Minibinder variants against a Prochlorococcus hydroxylase domain

Target, the Fe2OG dioxygenase domain of PKHD-type hydroxylase A9601_13531 from Prochlorococcus marinus: LIHGIMFTKSQKNMGYGRHVDNPFMSSGRSDLSFTISLTPKDLYEGGELIIETINSENKFKLNAGEIIIYPSTYLHSVEKILSGERIVCVGWIES

Starting minibinder, 65 residues: SNPIYLFRYPGEPKNIKDRIKALENFIKQAEEMKKETKDKDDGDELDLIIKAFKKLIEELKKLLQ

Backbone model:
């Protein structure tokens, strides 16, 4: 079940601090988080998604149309945008 | 222990039909990942992901009508 879909736009100096996603949202339980990139990656600088795992810190920059899916319990952050705009669709999957 | 799933596609979708094609490709990628895994929980997660992609395709097709 996909739920909680929202579109976000980040501009210069905007980012998102380290957090885990809420496991219990009004729209449903959050087992997996997803991000779909809507902006070609060469149209902005910064804004990489950082996902922390037990073994490492992983940075991802998605091109338009690409999708990353990860456990909602993982700590993650989005680096500040240095130039351009980052537009993504985020949402959650309930098992 | 749980994987991070990354679905990459060489094109950049320009319209709804392109996004559907990308999702169909992502389903194929997820199905191949499922064949490679021996972990039942990872297989169950990939089934969930495939179901989610199919639902997204259904919703996108409604926008073409």
């Amino acid at each position: 079940l996909i739920h909680g879909i929202m579109f976000t736009k980040s501009q210069k100096n905007m980012g998102y601090g380290r957090h885990v996603d809420n496991p219990f949202m009004s729209s449903g339980r959050s087992d997996l988080s997803f991000t779909i990139s809507l902006t070609p990656k060469d149209l902005y600088e910064g804004g990489e998604l950082i996902i922390e795992t037990i073994n490492s810190e992983n940075k991802f920059k998605l091109n338009a149309g690409e999708i990353i899916i990860y456990p909602s319990t993982y700590l993650h952050s989005v680096e500040k945008i240095l130039s351009g705009e980052r537009i993504v669709c985020v949402g959650w999957i309930e098992s | 222990s749980n994987p991070i799933y990354l679905f990459r596609y060489p094109g950049e979708p320009k319209n709804i039909k392109d996004r559907i094609k990308a999702l169909e490709n992502f389903i194929k990628q997820a199905e191949e990942m499922k064949k490679e895994t021996k972990d039942k929980d990872d297989g169950d997660e990939l089934d969930l992901i495939i179901k989610a992609f199919k639902k997204l395709i259904e919703e996108l097709k409604k926008l073409l009508q």

The site is a strand edge and the largely hydrophobic surface around it. The binder's short strand pairs with that edge, Y5 and F7 making backbone hydrogen bonds to target I69 and I67. Binder I4 and L6 cover target F60 and I68, and R8 forms a salt bridge with target E66. F26 in the first helix meets target I67, while the second helix lies across target I2, L32, I69 and I93.

All structures and binding effects here are computed predictions and may be mistaken. Each variant is made from the reference, the best design so far, and compared with it. Residues belong to the binder unless marked as the target's.

Variant P3Y/I4V/L48Q is predicted to behave as an improved binder. Loop residue Y3 grazes target Y70 and Y74 as well as the proline's old neighbours, and V4 keeps the isoleucine's partners. In the second helix, Q48 loses target I93 and E94, while E45 gains target L32. These contacts do not clearly explain the gain. All three mutations enter the reference.

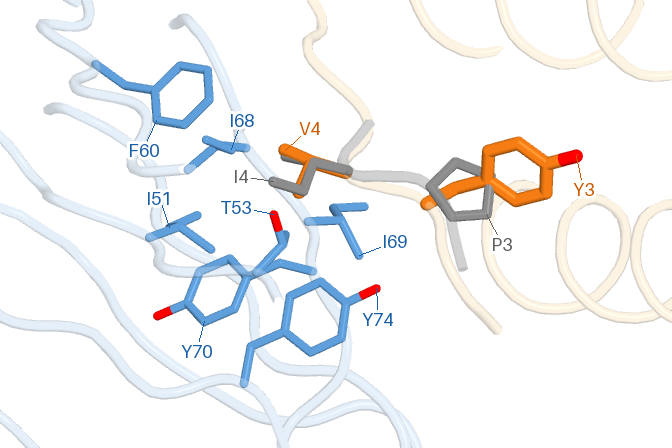
I4V and P3Y near target I51, F60, I68, Y70 and Y74, with old side chains gray, new ones orange and target residues blue. The close-ups each come from a single predicted structure, whose polar contacts are dashed; the text follows the consensus of the predictions, so the two can differ.

Predicted affinity following P13V and Q48L turns out slightly higher. V13 rests on target A64 and G65, as the proline did, and L48 recovers target I93. Nearby, E12 loses its hydrogen bond to target N63 but also escapes the like charge of target D42. Either the hydrophobic contact or the eased repulsion could help. Both mutations are carried forward.

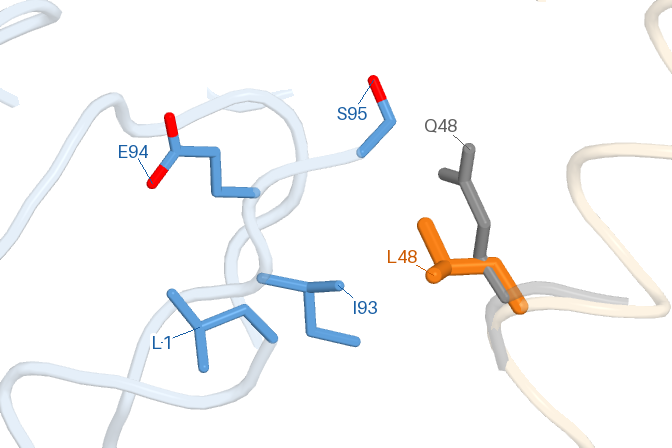
Q48L beside target L1, I93, E94 and S95.

It would seem that Y5I, F26N and A52L leave modelled affinity far lower. I5 keeps the strand pairing but loses the tyrosine's packing against target I69. The small, polar N26 hardly reaches the stretch from target G65 to I67 that the phenyl ring covered. L52 adds target F34. Losing the aromatic rings is a plausible cause, though no mutation is isolated. The reference stands.

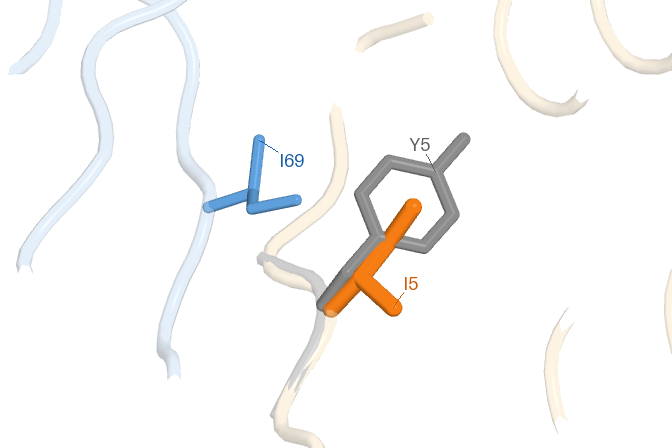
Y5I beside target I69.

Bearing V4I and K55Q, the binder is predicted to bind more strongly. The longer I4 reaches target F60, which valine misses in the current reference, and presumably fills this hydrophobic patch better. In the second helix, Q55 settles against target I2, where lysine had no lasting contact. Either could be responsible, and both join the reference.

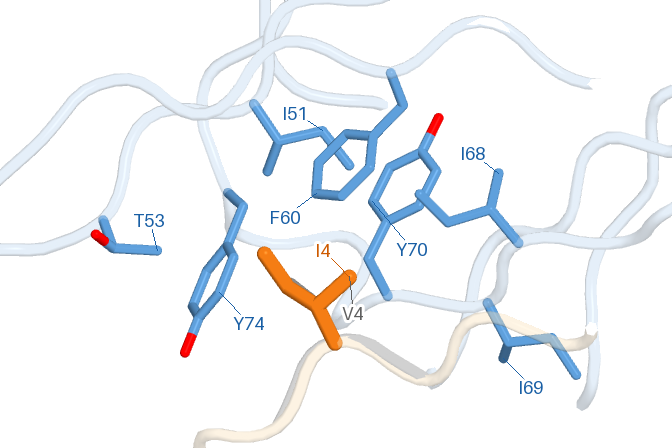
V4I among target I51, F60, I68, Y70 and Y74.

In the presence of N2L, Y5L and Q55H, predicted binding appears greatly diminished. In the reference, N2 hydrogen-bonds to target Y74, Y5 lies on target I69 and Q55 touches target I2. The variant cannot be placed reliably on the target, so its contacts offer no explanation. It is set aside.

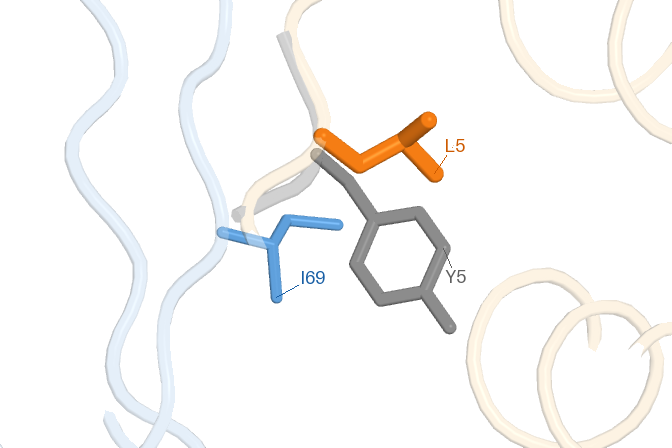
Y5L with target I69.

Variant R8K/R19M behaves in the prediction as roughly equivalent to the reference. K8 still touches target E66 but loses the salt bridge and the hydrogen bond to the backbone of target K61. In the first helix, M19 lies against target I36, G65 and I67, where arginine only skimmed the surface. The effects may cancel, or both may be small. Neither mutation is kept.

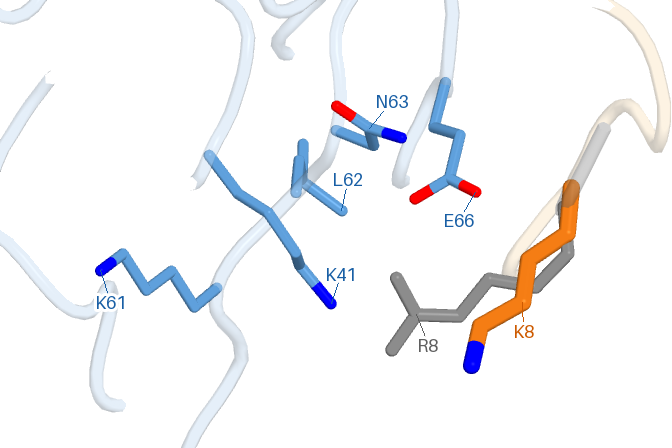
R8K near target K41, K61 and E66.

Computed affinity following Y5M, A22Q and A52F turns out far lower. M5 retains the backbone bond to target I69 without the ring's packing. Q22 gains a hydrogen bond to the backbone of target A64, and F52 adds target F34 and I69. The extra contacts evidently do not compensate, and the missing ring at 5 or the bulk at 52 may be at fault. The reference is unchanged.

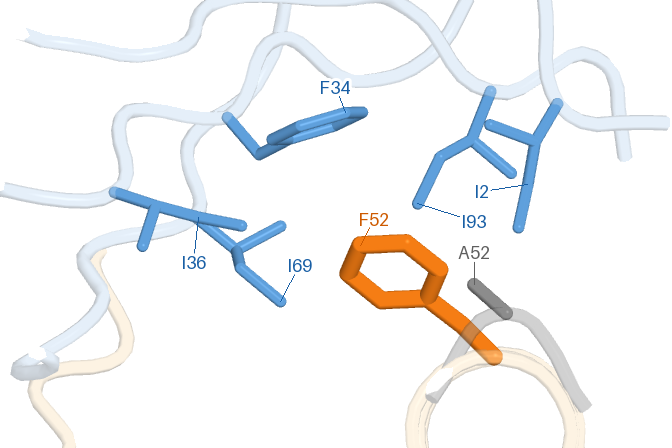
A52F among target I2, F34, I36, I69 and I93.

It would seem that Y3P and Y5W leave predicted affinity about where it was. P3, like the tyrosine, makes only glancing contact. W5 preserves both the backbone bond and the packing against target I69, which suggests that another broad aromatic face can do the job of Y5. The variant is not adopted.

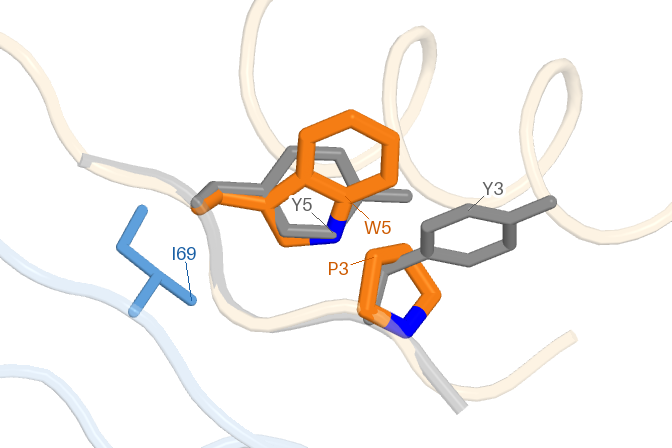
Y5W and Y3P with target I69.

Bearing R8K, R19M and F26K, the binder is expected to bind much less strongly. The first two mutations were neutral together, which points to F26K. The lysine still touches target E66 and I67 and hydrogen-bonds to the backbone of target G65, but a flexible, charged chain probably covers this strand poorly compared with a phenyl ring. The reference stays.

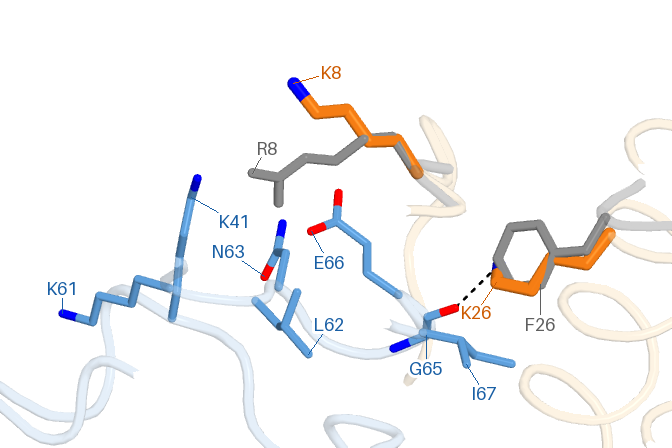
F26K and R8K near target K61, G65, E66 and I67.

In the presence of R8K and F26L, modelled binding appears sharply diminished. K8 again gives up the salt bridge. L26 holds target I67 but no longer spans target G65 and E66, and Y5 loses its packing on target I69. Hydrophobicity alone seems insufficient at 26, although R8K may share the cost. Both mutations are dropped.

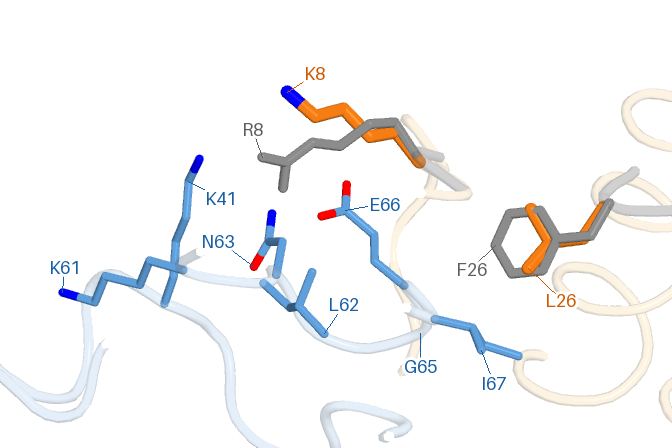
R8K and F26L near target K61, G65, E66 and I67.

Variant N2G/N15T is predicted to bind about as well as the reference. G2 keeps the hydrogen bond to target Y74, which uses the binder's backbone and so needs no side chain. Loop position 15 has no persistent contact as either residue. The reference is retained.

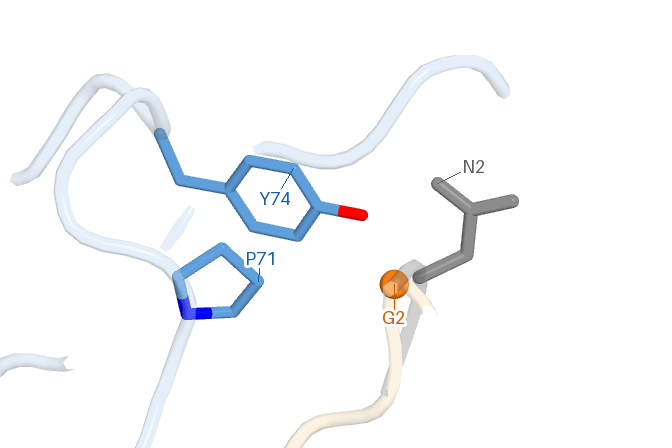
N2G beside target P71 and Y74.

Predicted affinity following Y3A and Y9F turns out lower. A3 sits more snugly against target P71 and Y74 than the tyrosine did, but N2 and I4 lose their hold on target Y74. In the loop after the strand, F9 keeps the backbone bond to target E66. A shifted N-terminal loop or the missing hydroxyl at 9 could account for the drop. Neither mutation is kept.

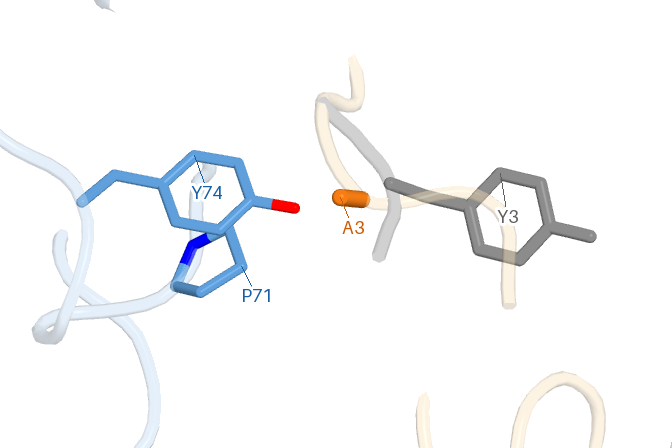
Y3A beside target P71 and Y74.

It would seem that Y3F, Y5M and E45F leave computed affinity far lower. F3 makes firmer contact with target P71, and F45 meets target L32 as the glutamate did. M5 again pairs with target I69 through the backbone alone. The recurrence strengthens the inference that position 5 needs a ring. The reference holds.

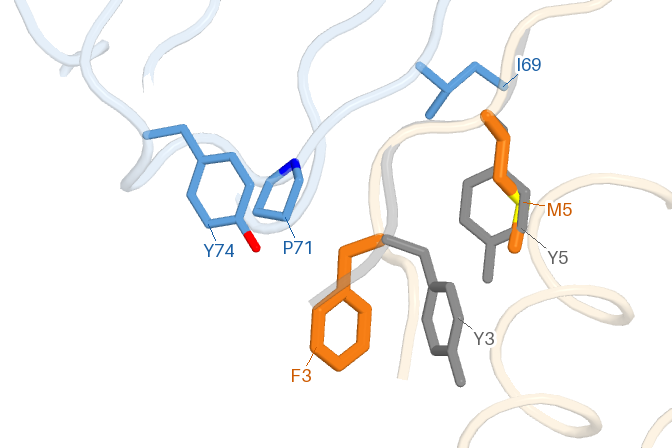
Y3F and Y5M near target I69, P71 and Y74.

Bearing R8K and Y9F, the binder is predicted to bind less strongly. K8 loses the salt bridge and the bond to target K61 while remaining near the positive charge of target K41. F9 preserves its backbone bond. Both variants with Y9F fare worse, hinting that the hydroxyl matters, though its contacts do not show why. The variant is discarded.

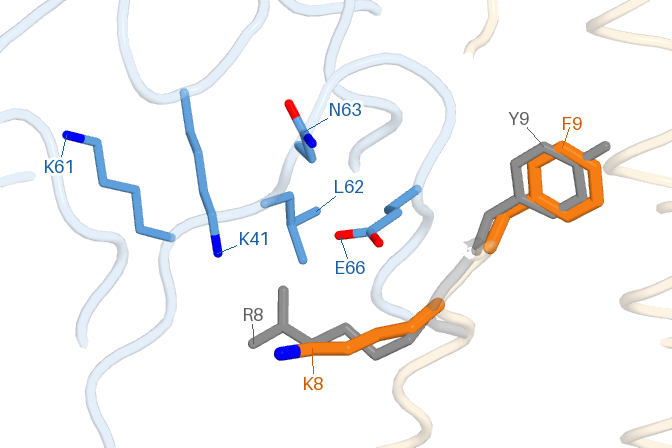
R8K and Y9F near target K41, K61, N63 and E66.

In the presence of Y9N and F53G, predicted binding appears diminished. N9 still bonds to target E66 through the backbone. G53 removes the ring by which the second helix covered target I67 and I69, and glycine also tends to destabilize helices. That is a likely cost, but it cannot be separated from the loss of Y9. The reference is unchanged.

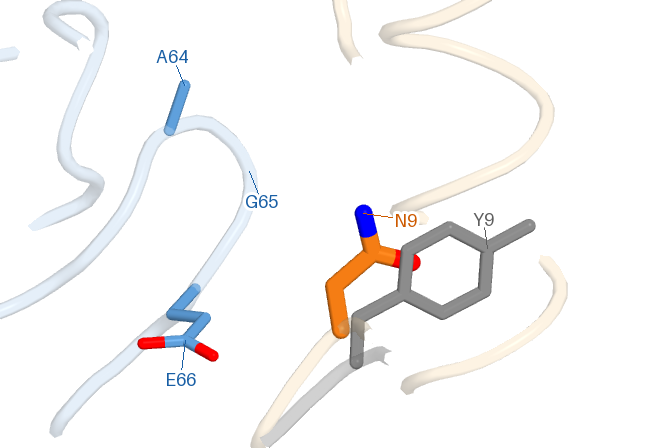
Y9N beside target A64, G65 and E66.

Variant V13W/F26S/L56I behaves in the model as a severely compromised binder. W13 adds packing and a hydrogen bond at target L38, and I56 extends to target F34 and I36. S26, however, only brushes target I67. As with the other replacements of F26, the missing ring probably outweighs any gains elsewhere. None of the mutations is carried forward.

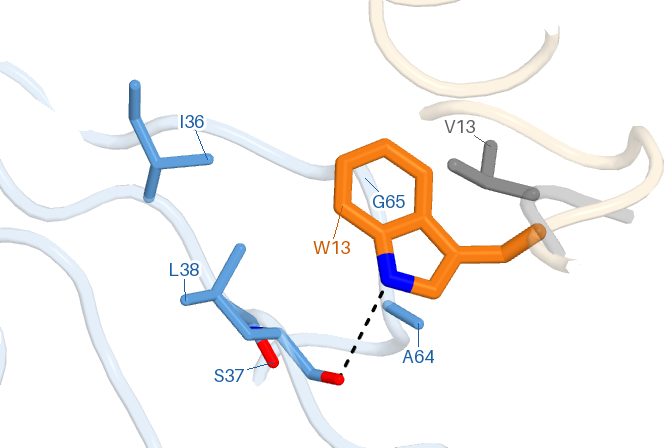
V13W among target I36, L38, A64 and G65.

Computed affinity following N2G and E45D turns out essentially unchanged. G2 again keeps the bond to target Y74, and the shorter D45 still reaches target L32. Some packing elsewhere lapses, including that of I4 on target F60, without evident cost. The reference stays.

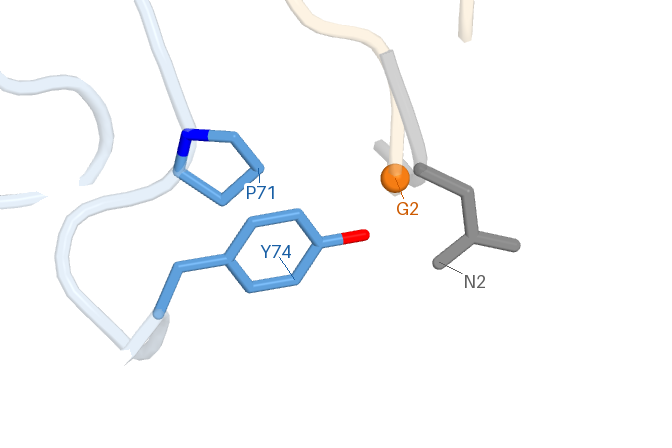
N2G with target P71 and Y74.

It would seem that R8P and A22V leave predicted affinity much lower. P8 scarcely meets target E66 and loses the arginine's salt bridge and hydrogen bond. Proline also restricts the backbone just after the paired strand, which may explain why Y5 and L6 lose packing. V22 only grazes target G65. The variant is set aside.

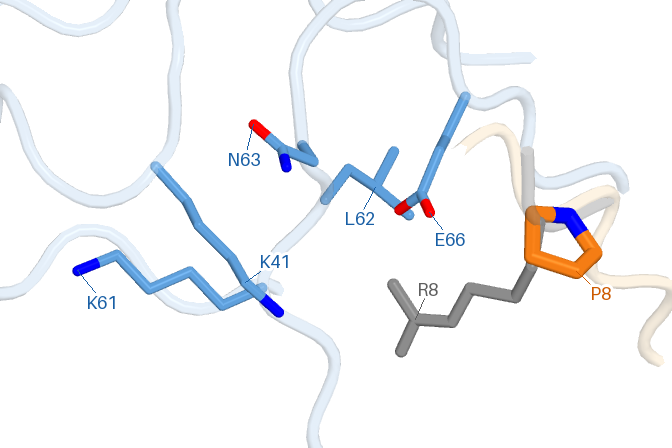
R8P near target K41, K61, N63 and E66.

Bearing N2G and R19M, the binder is expected to bind less strongly. G2 keeps its backbone bond and M19 gains target I36, G65 and I67, while I4, L6 and F7 lose packing on target Y74, I68 and I67, respectively. Each mutation was tolerated in other pairings with similar losses, so the contacts do not explain the decline. Neither is kept.

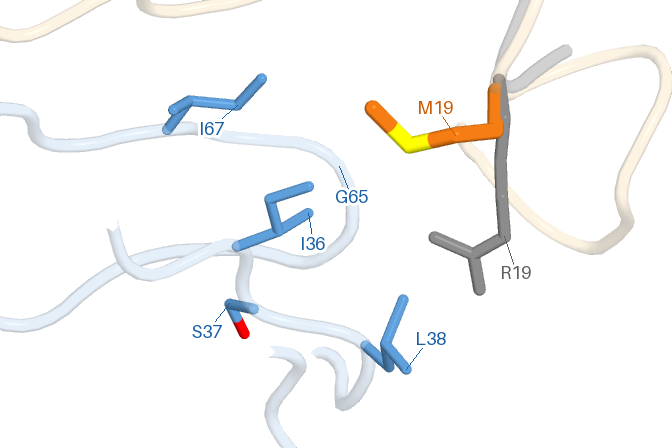
R19M among target I36, L38, G65 and I67.

The best design overall is the reference set by V4I and K55Q. It differs from the start by P3Y, P13V and K55Q, has a confidently modelled interface, and is predicted to bind far better.

Final sequence: SNYIYLFRYPGEVKNIKDRIKALENFIKQAEEMKKETKDKDDGDELDLIIKAFKQLIEELKKLLQ

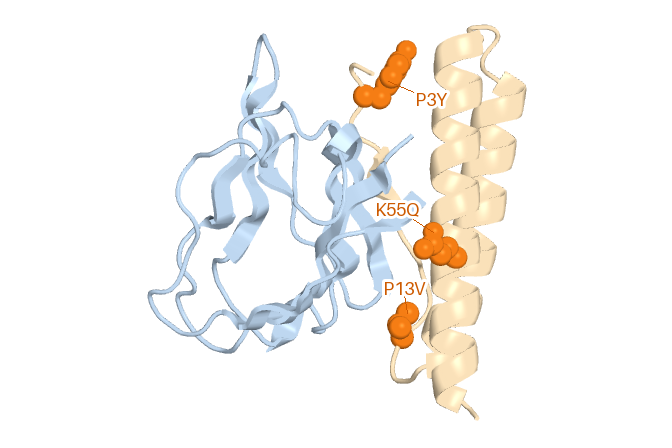
The whole final complex, with the target pale blue, the binder pale orange and side chains that differ from the start as orange spheres.

The predictions favor a binder that pairs its strand with target I67 and I69 and covers the surrounding surface with hydrophobic side chains. The clearest preferences are for an aromatic ring at 5, tyrosine or tryptophan, over target I69, and for phenylalanine at 26 across target G65 to I67. In the best design, I4 and L6 cover the patch around target F60 and I68, F7 and F53 shield the paired strand, and L48, I49, A52 and L56 span target I2, L32 and I93.

Around that core, the predictions lean toward arginine at 8 for target E66, tyrosine at 9, valine at 13 and glutamine at 55, though all these readings come from combined mutations. Position 2 can accept glycine, 3 proline and 45 aspartate. The predictions argue against non-aromatic residues at 5 or 26 and, less certainly, against proline at 8, bulk at 52 and glycine at 53. Extra contacts elsewhere do not make up for losing the ring at 5 or 26.